# Edits to a minibinder against a Xanthomonadales ACR family protein

The target was an ACR family protein from Xanthomonadales.

Target sequence: MKTWFLAVLVLLAGCANAASPTYTPVTVVLHGQRFSVELATDNAQRQRGLMMRQSLPADHGMLFVFPRTEPQAFWMKNTLIPLDMLYFDAARQLVSMQLSVPPCRADPCPVYPSEGPARYVLELSGGTARRTGVQPGDELKIEGEIGPVR

Starting binder sequence: QIFDLDPDDDIDSDLLKVFNEIFELKADMDEKVYESMIDFFSYKLPNYDFSFVEEDGKKVLKAEKK

This is the structural model for those sequences.
Amino acid sequence: MKTWFLAVLVLLAGCANAASPTYTPVTVVLHGQRFSVELATDNAQRQRGLMMRQSLPADHGMLFVFPRTEPQAFWMKNTLIPLDMLYFDAARQLVSMQLSVPPCRADPCPVYPSEGPARYVLELSGGTARRTGVQPGDELKIEGEIGPVR
Amino acid sequence: QIFDLDPDDDIDSDLLKVFNEIFELKADMDEKVYESMIDFFSYKLPNYDFSFVEEDGKKVLKAEKK
Repeated sequence: MKTWFLAVLVLLAGCANAASPTYTPVTVVLHGQRFSVELATDNAQRQRGLMMRQSLPADHGMLFVFPRTEPQAFWMKNTLIPLDMLYFDAARQLVSMQLSVPPCRADPCPVYPSEGPARYVLELSGGTARRTGVQPGDELKIEGEIGPVR
Repeated sequence: QIFDLDPDDDIDSDLLKVFNEIFELKADMDEKVYESMIDFFSYKLPNYDFSFVEEDGKKVLKAEKK
């Protein structure tokens, strides 16, 4: 009879304590589609990016946030999966994109510049932008806290 | 991931060759891509004037110190 009470308490405590704020990433909305994102808000995070990832869910990506609106360039060094690169200006409007950019495992790696100054870059699994139907001028909506950008 | 440049870099022929190798595989025929490359390099290395010229049927990045 004592084992029944212990089983009930463990289940309730386990469920209540499993939810942590650290499991709630920022969400972006683009062309009516929702994506959860990891943030890259400092130089170390932006330089790491999605390196060495074996997979990326179709509704997940990385949002790179810059302290200034400047010409940007990205590459696929040590990136193992194809990505879509979407460049946004300070008004969060899509200004240019590179679609299904191939992996690069060894130097030299190609470089992919923005078509003009960018403030935000969204990386998604390759083919997502085509499936979503995004177009230049589409607005990126950001839901949640970005925090400090350095 | 970002690709970035040190604004204090001096460009020599070996470094320029590396830059051309980096860009060659993705350089397509879209003029906007070449303009974007020039804008990026000019912004990051303001002591240089950059251009693309045609050599042997390829676009080649050139740099001239200001």

All structures and outcomes described here were computed, and no affinity was measured.

## F3V + I22L

F3V + I22L was predicted to make the binder hold the target far less tightly than the starting design, the initial baseline. Binder F3, in the N-terminal loop, had packed against target A73, F74, W75 and V111, while I22 in helix 1 had rested on target P110 and V111. The variant could not be placed reliably on the target. Valine probably filled too little of the ring's space, although I22L may also have contributed. Neither edit was kept.

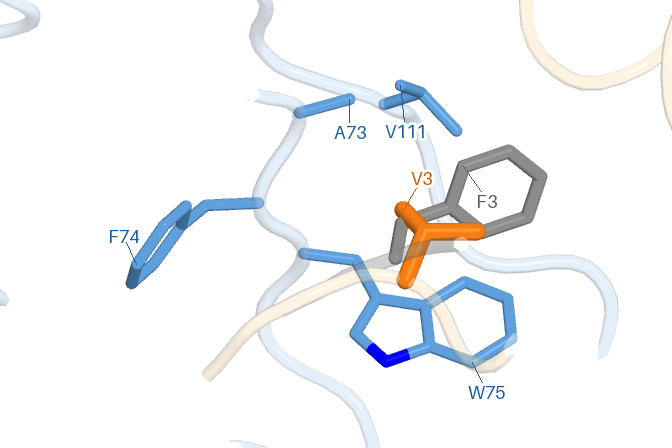
F3V beside target A73, F74, W75 and V111, with the old side chain gray, the new one orange and target residues blue. Here and below, any dashes link polar atoms that lie close in one sampled model; the text follows the consensus of the predictions, so the two can differ.

## I22D + F23Y

Under I22D + F23Y, predicted affinity held roughly steady. Aspartate at binder position 22 kept the contact with target P110 but lost V111, which the neighboring Y23 only grazed. Binder L25 and K26 also lost their packing on P110, and Q1 its hydrogen bond to the target Q47 backbone. These losses did not explain the unchanged outcome, and the baseline stood.

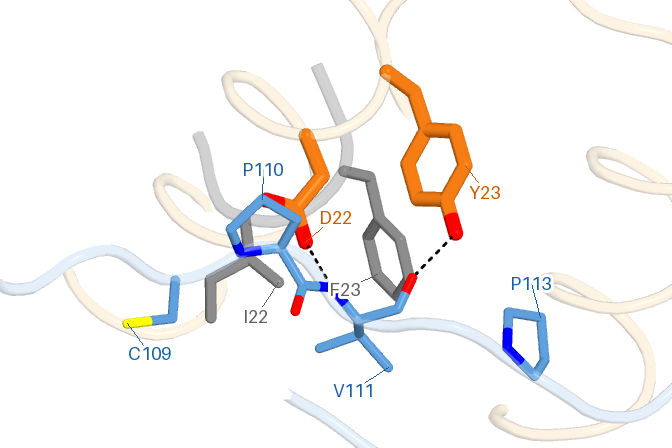
I22D + F23Y near target C109, P110, V111 and P113, with the old binder laid onto the new pose.

## K44F

Under K44F, modelled binding was far worse. Binder K44, in helix 2, had only brushed target E70 and P71, yet the phenylalanine variant had no dependable pose. So light a contact did not explain the size of the effect, though a flexible, positive side chain may suit the surroundings of acidic E70 better than a rigid ring. The edit was discarded.

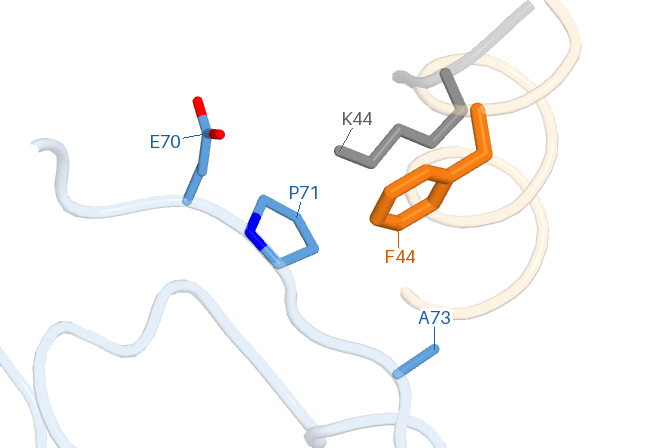
K44F beside target E70, P71 and A73.

## Q1Y + F40H

The predictions classed Q1Y + F40H as strongly affinity-reducing. Binder Q1 had packed against target Q47, M51, W75 and K77 and formed hydrogen bonds with Q47, W75 and E123. Binder F40, in helix 2, had covered target P71, Q72 and A73. No convincing complex emerged after the edits. Tyrosine may have crowded the N-terminal site, or the more polar histidine may have covered the proline and alanine poorly. Both were dropped.

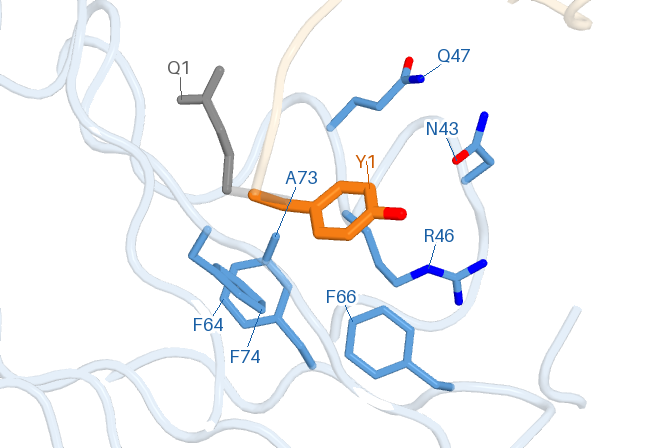
Q1Y with target N43, R46, Q47, F64, F66, A73 and F74.

## K26Q

Put simply, K26Q made the binder grip the target more tightly in the model. Binder K26, in helix 1, had packed on target P110, V111 and Y112 and donated a hydrogen bond to the V111 backbone. Glutamine kept that bond but packed only on P110, so the gain did not come from broader contact. A neutral amide may have served the same backbone at a lower cost of shedding water than a charged amine. This variant became the baseline.

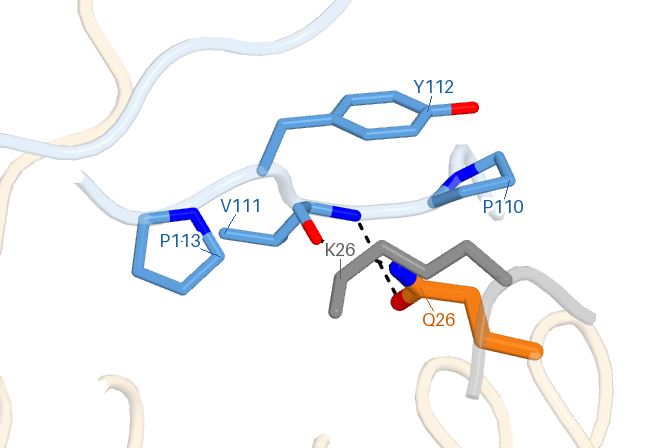
K26Q beside target P110, V111, Y112 and P113.

## S36A

Computed affinity stayed about level under S36A. Binder S36, in helix 2, had packed on target P113, and alanine reached both P113 and E115. The serine hydroxyl had made no hydrogen bond to the target, which may explain why it was dispensable. The baseline retained serine.

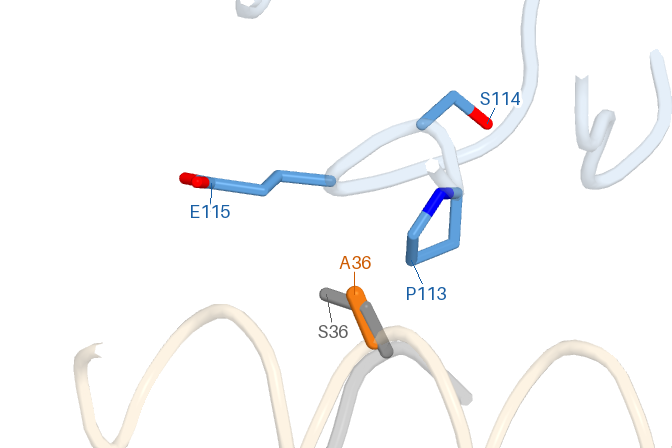
S36A beside target P113, S114 and E115.

## Y43G

Under Y43G, predicted binding was essentially unaffected. Binder Y43, in helix 2, had hydrogen-bonded to target E70 and packed on E70 and P71, whereas glycine made no stable contact. The tyrosine's interactions therefore appeared to contribute little, perhaps because water could replace them. The edit was not adopted.

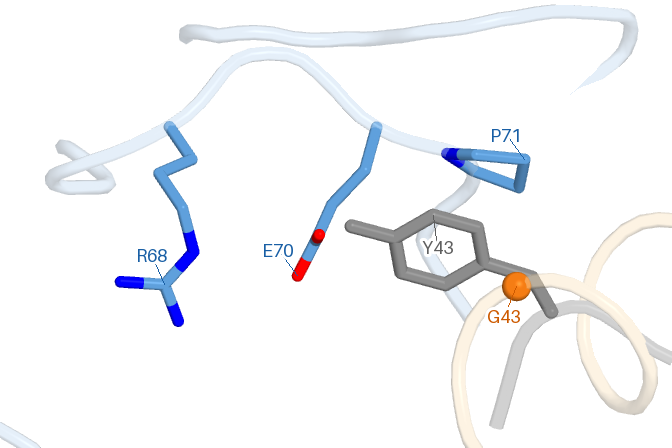
Y43G near target R68, E70 and P71.

## D10E + M37F

D10E + M37F was classed as affinity-enhancing in the predictions. Binder position 10, in a loop, had no persistent target contact with either acidic residue. In helix 2, F37 packed on target V111 and P113, as methionine had. A rigid aromatic face may have fitted these nonpolar residues better, but neither edit was tested alone. Both entered the baseline.

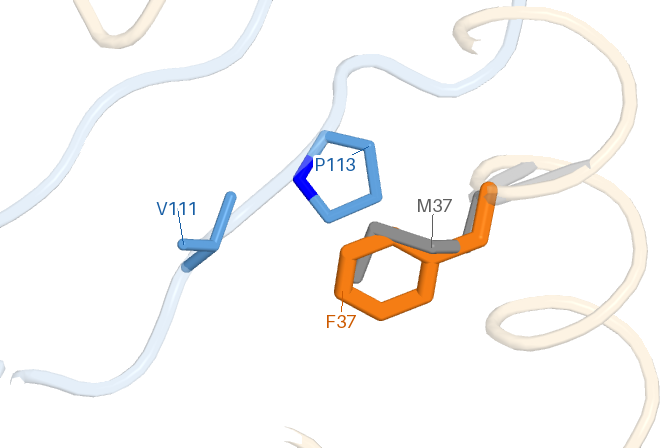
M37F beside target V111 and P113.

## D28P + S36A

D28P + S36A was predicted to make the binder adhere more tightly. Binder A36 again added target E115 to the existing P113 contact, while loop position 28 stayed clear of the target before and after. Because S36A alone had been neutral on an earlier baseline, proline may have helped by stiffening the loop between the helices. D28P was not tested separately, so a joint effect remained possible. Both edits were carried forward.

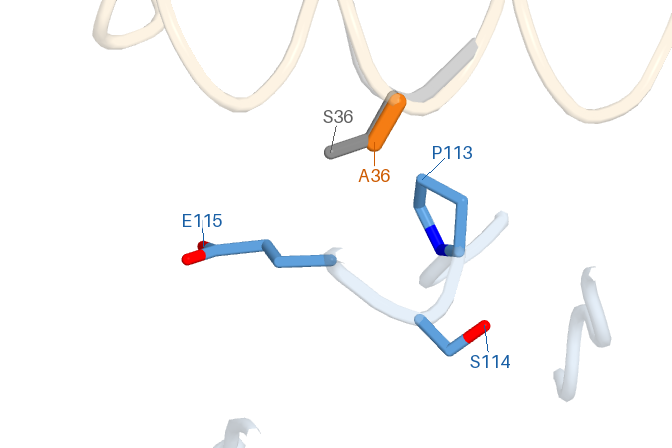
S36A, from the paired variant, beside target P113, S114 and E115.

## F3I + L25F

Under F3I + L25F, expected affinity went down. Binder I3 kept the backbone hydrogen bond with target A73 and the packing on A73, W75 and V111, but lost F74. In helix 1, F25 touched target P108 and P110 but not C109, which leucine had also reached. Binder Q1 lost its packing on target K77, I2 its hydrogen bond to W75, and I22 its contact with P110. Either edit could have loosened the fit, and neither was retained.

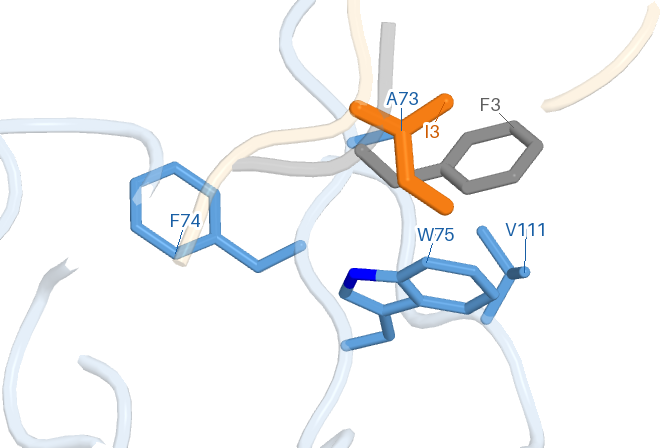
F3I beside target A73, F74, W75 and V111.

## D9Q + L25K

With D9Q + L25K, modelled binding was about the same. Binder loop position 9 made no lasting target contact in either form. K25 gave up leucine's packing on target P108, C109 and P110, while binder I22 gained P108 and C109 and lost V111. This shift may have compensated for the missing leucine. The baseline was unchanged.

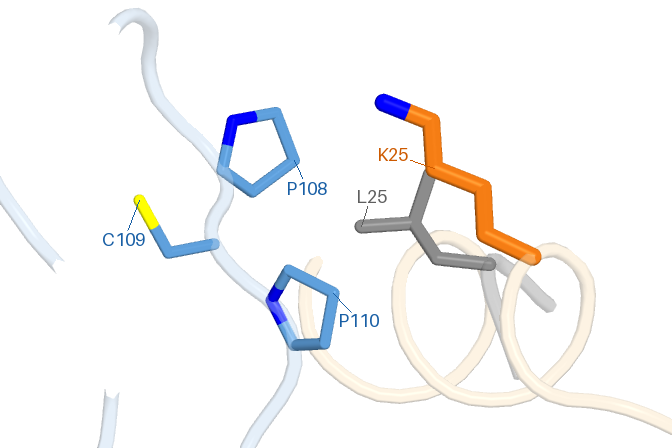
L25K near target P108, C109 and P110.

## A36Y

The computed classification of A36Y was affinity-neutral. Tyrosine at binder position 36 packed on target P113 and E115, as alanine had. The similar outcomes for serine, alanine and tyrosine suggested an open site that accepted bulk without rewarding it. Alanine stayed in place.

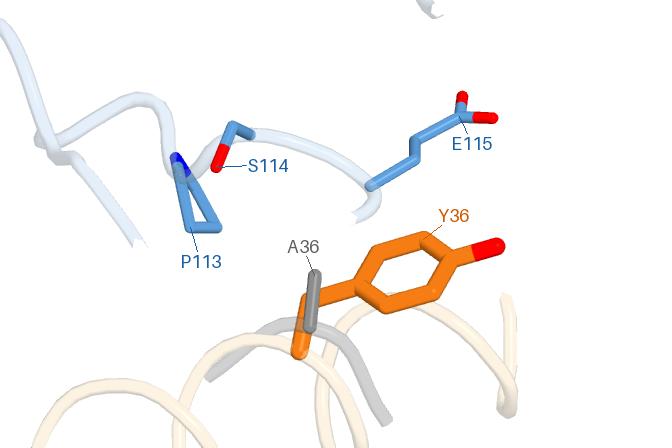
A36Y beside target P113, S114 and E115.

## Q1L + K44V

In the model, Q1L + K44V made the binder stick far less tightly. Binder L1 kept the packing on target Q47, M51 and W75 and the backbone pairing with W75, and gained contact with M76 and a backbone hydrogen bond to E123. However, it lost glutamine's packing on K77 and its hydrogen bond to that residue's backbone. Binder K44 formed a salt bridge with target E70 in this baseline, and valine left the target altogether. Either lost polar interaction could have mattered, and both edits were rejected.

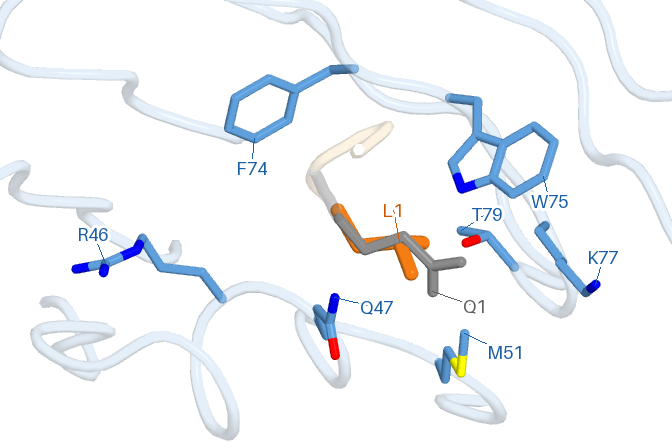
Q1L among target R46, Q47, M51, F74, W75, K77 and T79.

## F3L + F40A

Predicted affinity fell sharply under F3L + F40A. The edits removed the binder rings that had flanked target A73, with F3 also reaching F74, W75 and V111, and F40 reaching P71 and Q72. The variant adopted no trustworthy pose. The smaller side chains probably left this surface poorly covered, although their effects could not be separated. The baseline kept both phenylalanines.

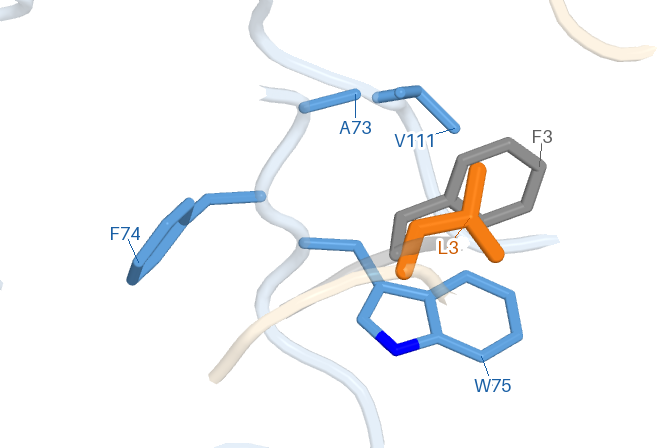
F3L beside target A73, F74, W75 and V111.

## F3R + K32E

Under F3R + K32E, computed binding was much worse. Binder R3 lost all of phenylalanine's contacts and only skimmed target Q47. The binder's N-terminus shifted, with Q1 leaving target Q47, M51 and its W75 backbone pairing for F66 and F74, and I2 taking over the backbone bond with A73. In helix 2, K32 had formed a salt bridge with target E115, which E32 scarcely reached. Both a charge in the nonpolar site and repulsion from E115 were plausible causes. Neither edit was kept.

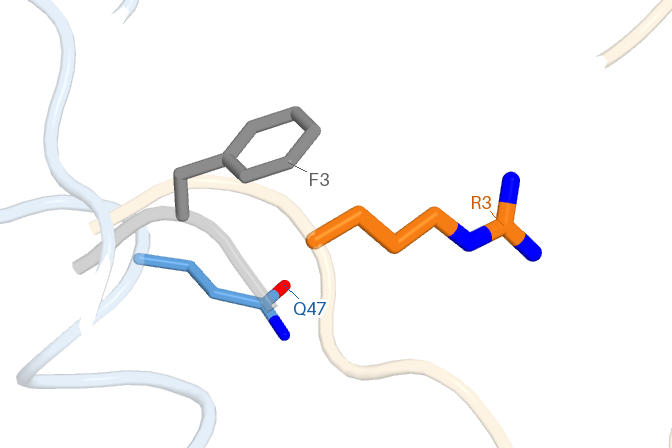
F3R and target Q47, with the old binder laid onto the new pose.

## V33W

The predictions marked V33W as affinity-reducing. Binder position 33, in helix 2, packed on target P113 as either valine or tryptophan, so the contacts did not account for the decline. The large indole may have fitted poorly against the target or within the binder. Valine was retained.

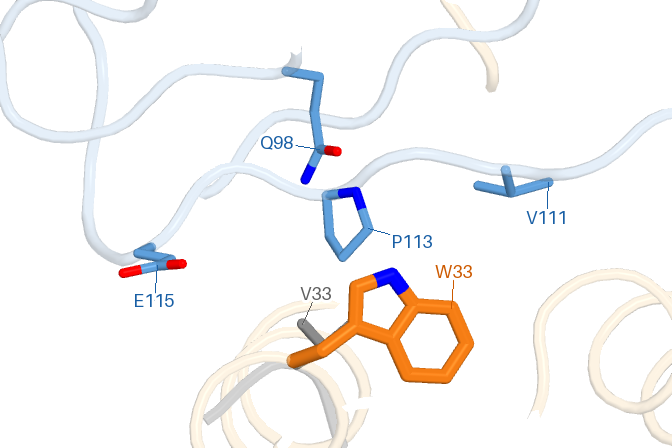
V33W near target Q98, V111, P113 and E115.

## Final design

The best design carried D10E + K26Q + D28P + S36A + M37F. It was predicted to bind far better than the starting design, with a confidently modelled interface.

Final binder sequence: QIFDLDPDDEIDSDLLKVFNEIFELQAPMDEKVYEAFIDFFSYKLPNYDFSFVEEDGKKVLKAEKK

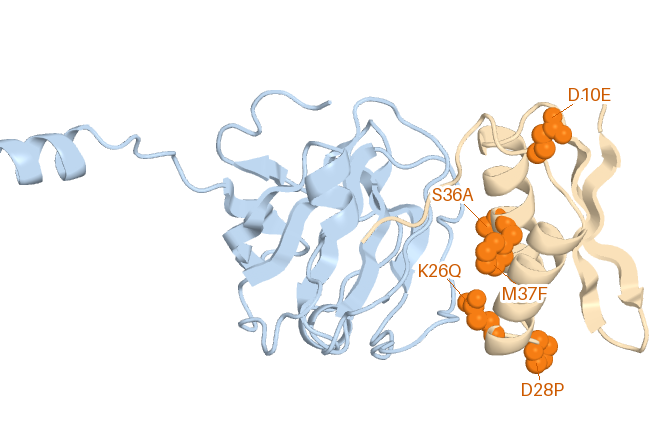
The final complex, with the target pale blue, the binder pale orange and the side chains that differ from the start as orange spheres.

## What the predictions favored

The predictions favored keeping the binder's N-terminal Q1, I2 and F3, which formed backbone hydrogen bonds with target W75, R46 and A73, respectively. Glutamine supplied a further polar contact, the unedited isoleucine packed against target F66 and F74, and phenylalanine covered A73, F74, W75 and V111. Every variant that replaced binder Q1, F3 or F40 fared worse, although each carried two edits.

Along target P110 to P113, the favored binder offered a neutral hydrogen-bond donor at position 26, a compact valine at 33 and phenylalanine at 37, the last introduced together with D10E. Binder K32 and K44 supplied positive charges opposite target E115 and E70. Proline at binder position 28, introduced with S36A, may have supported this arrangement indirectly. Positions 36 and 43 were tolerant, as were 22 and 25 in some combinations.

The predictions argued against tryptophan at binder position 33 and phenylalanine at 44. Less directly, they argued against aliphatic or charged replacements for F3, loss of the Q1 amide or the F40 ring, and an acidic residue facing target E115.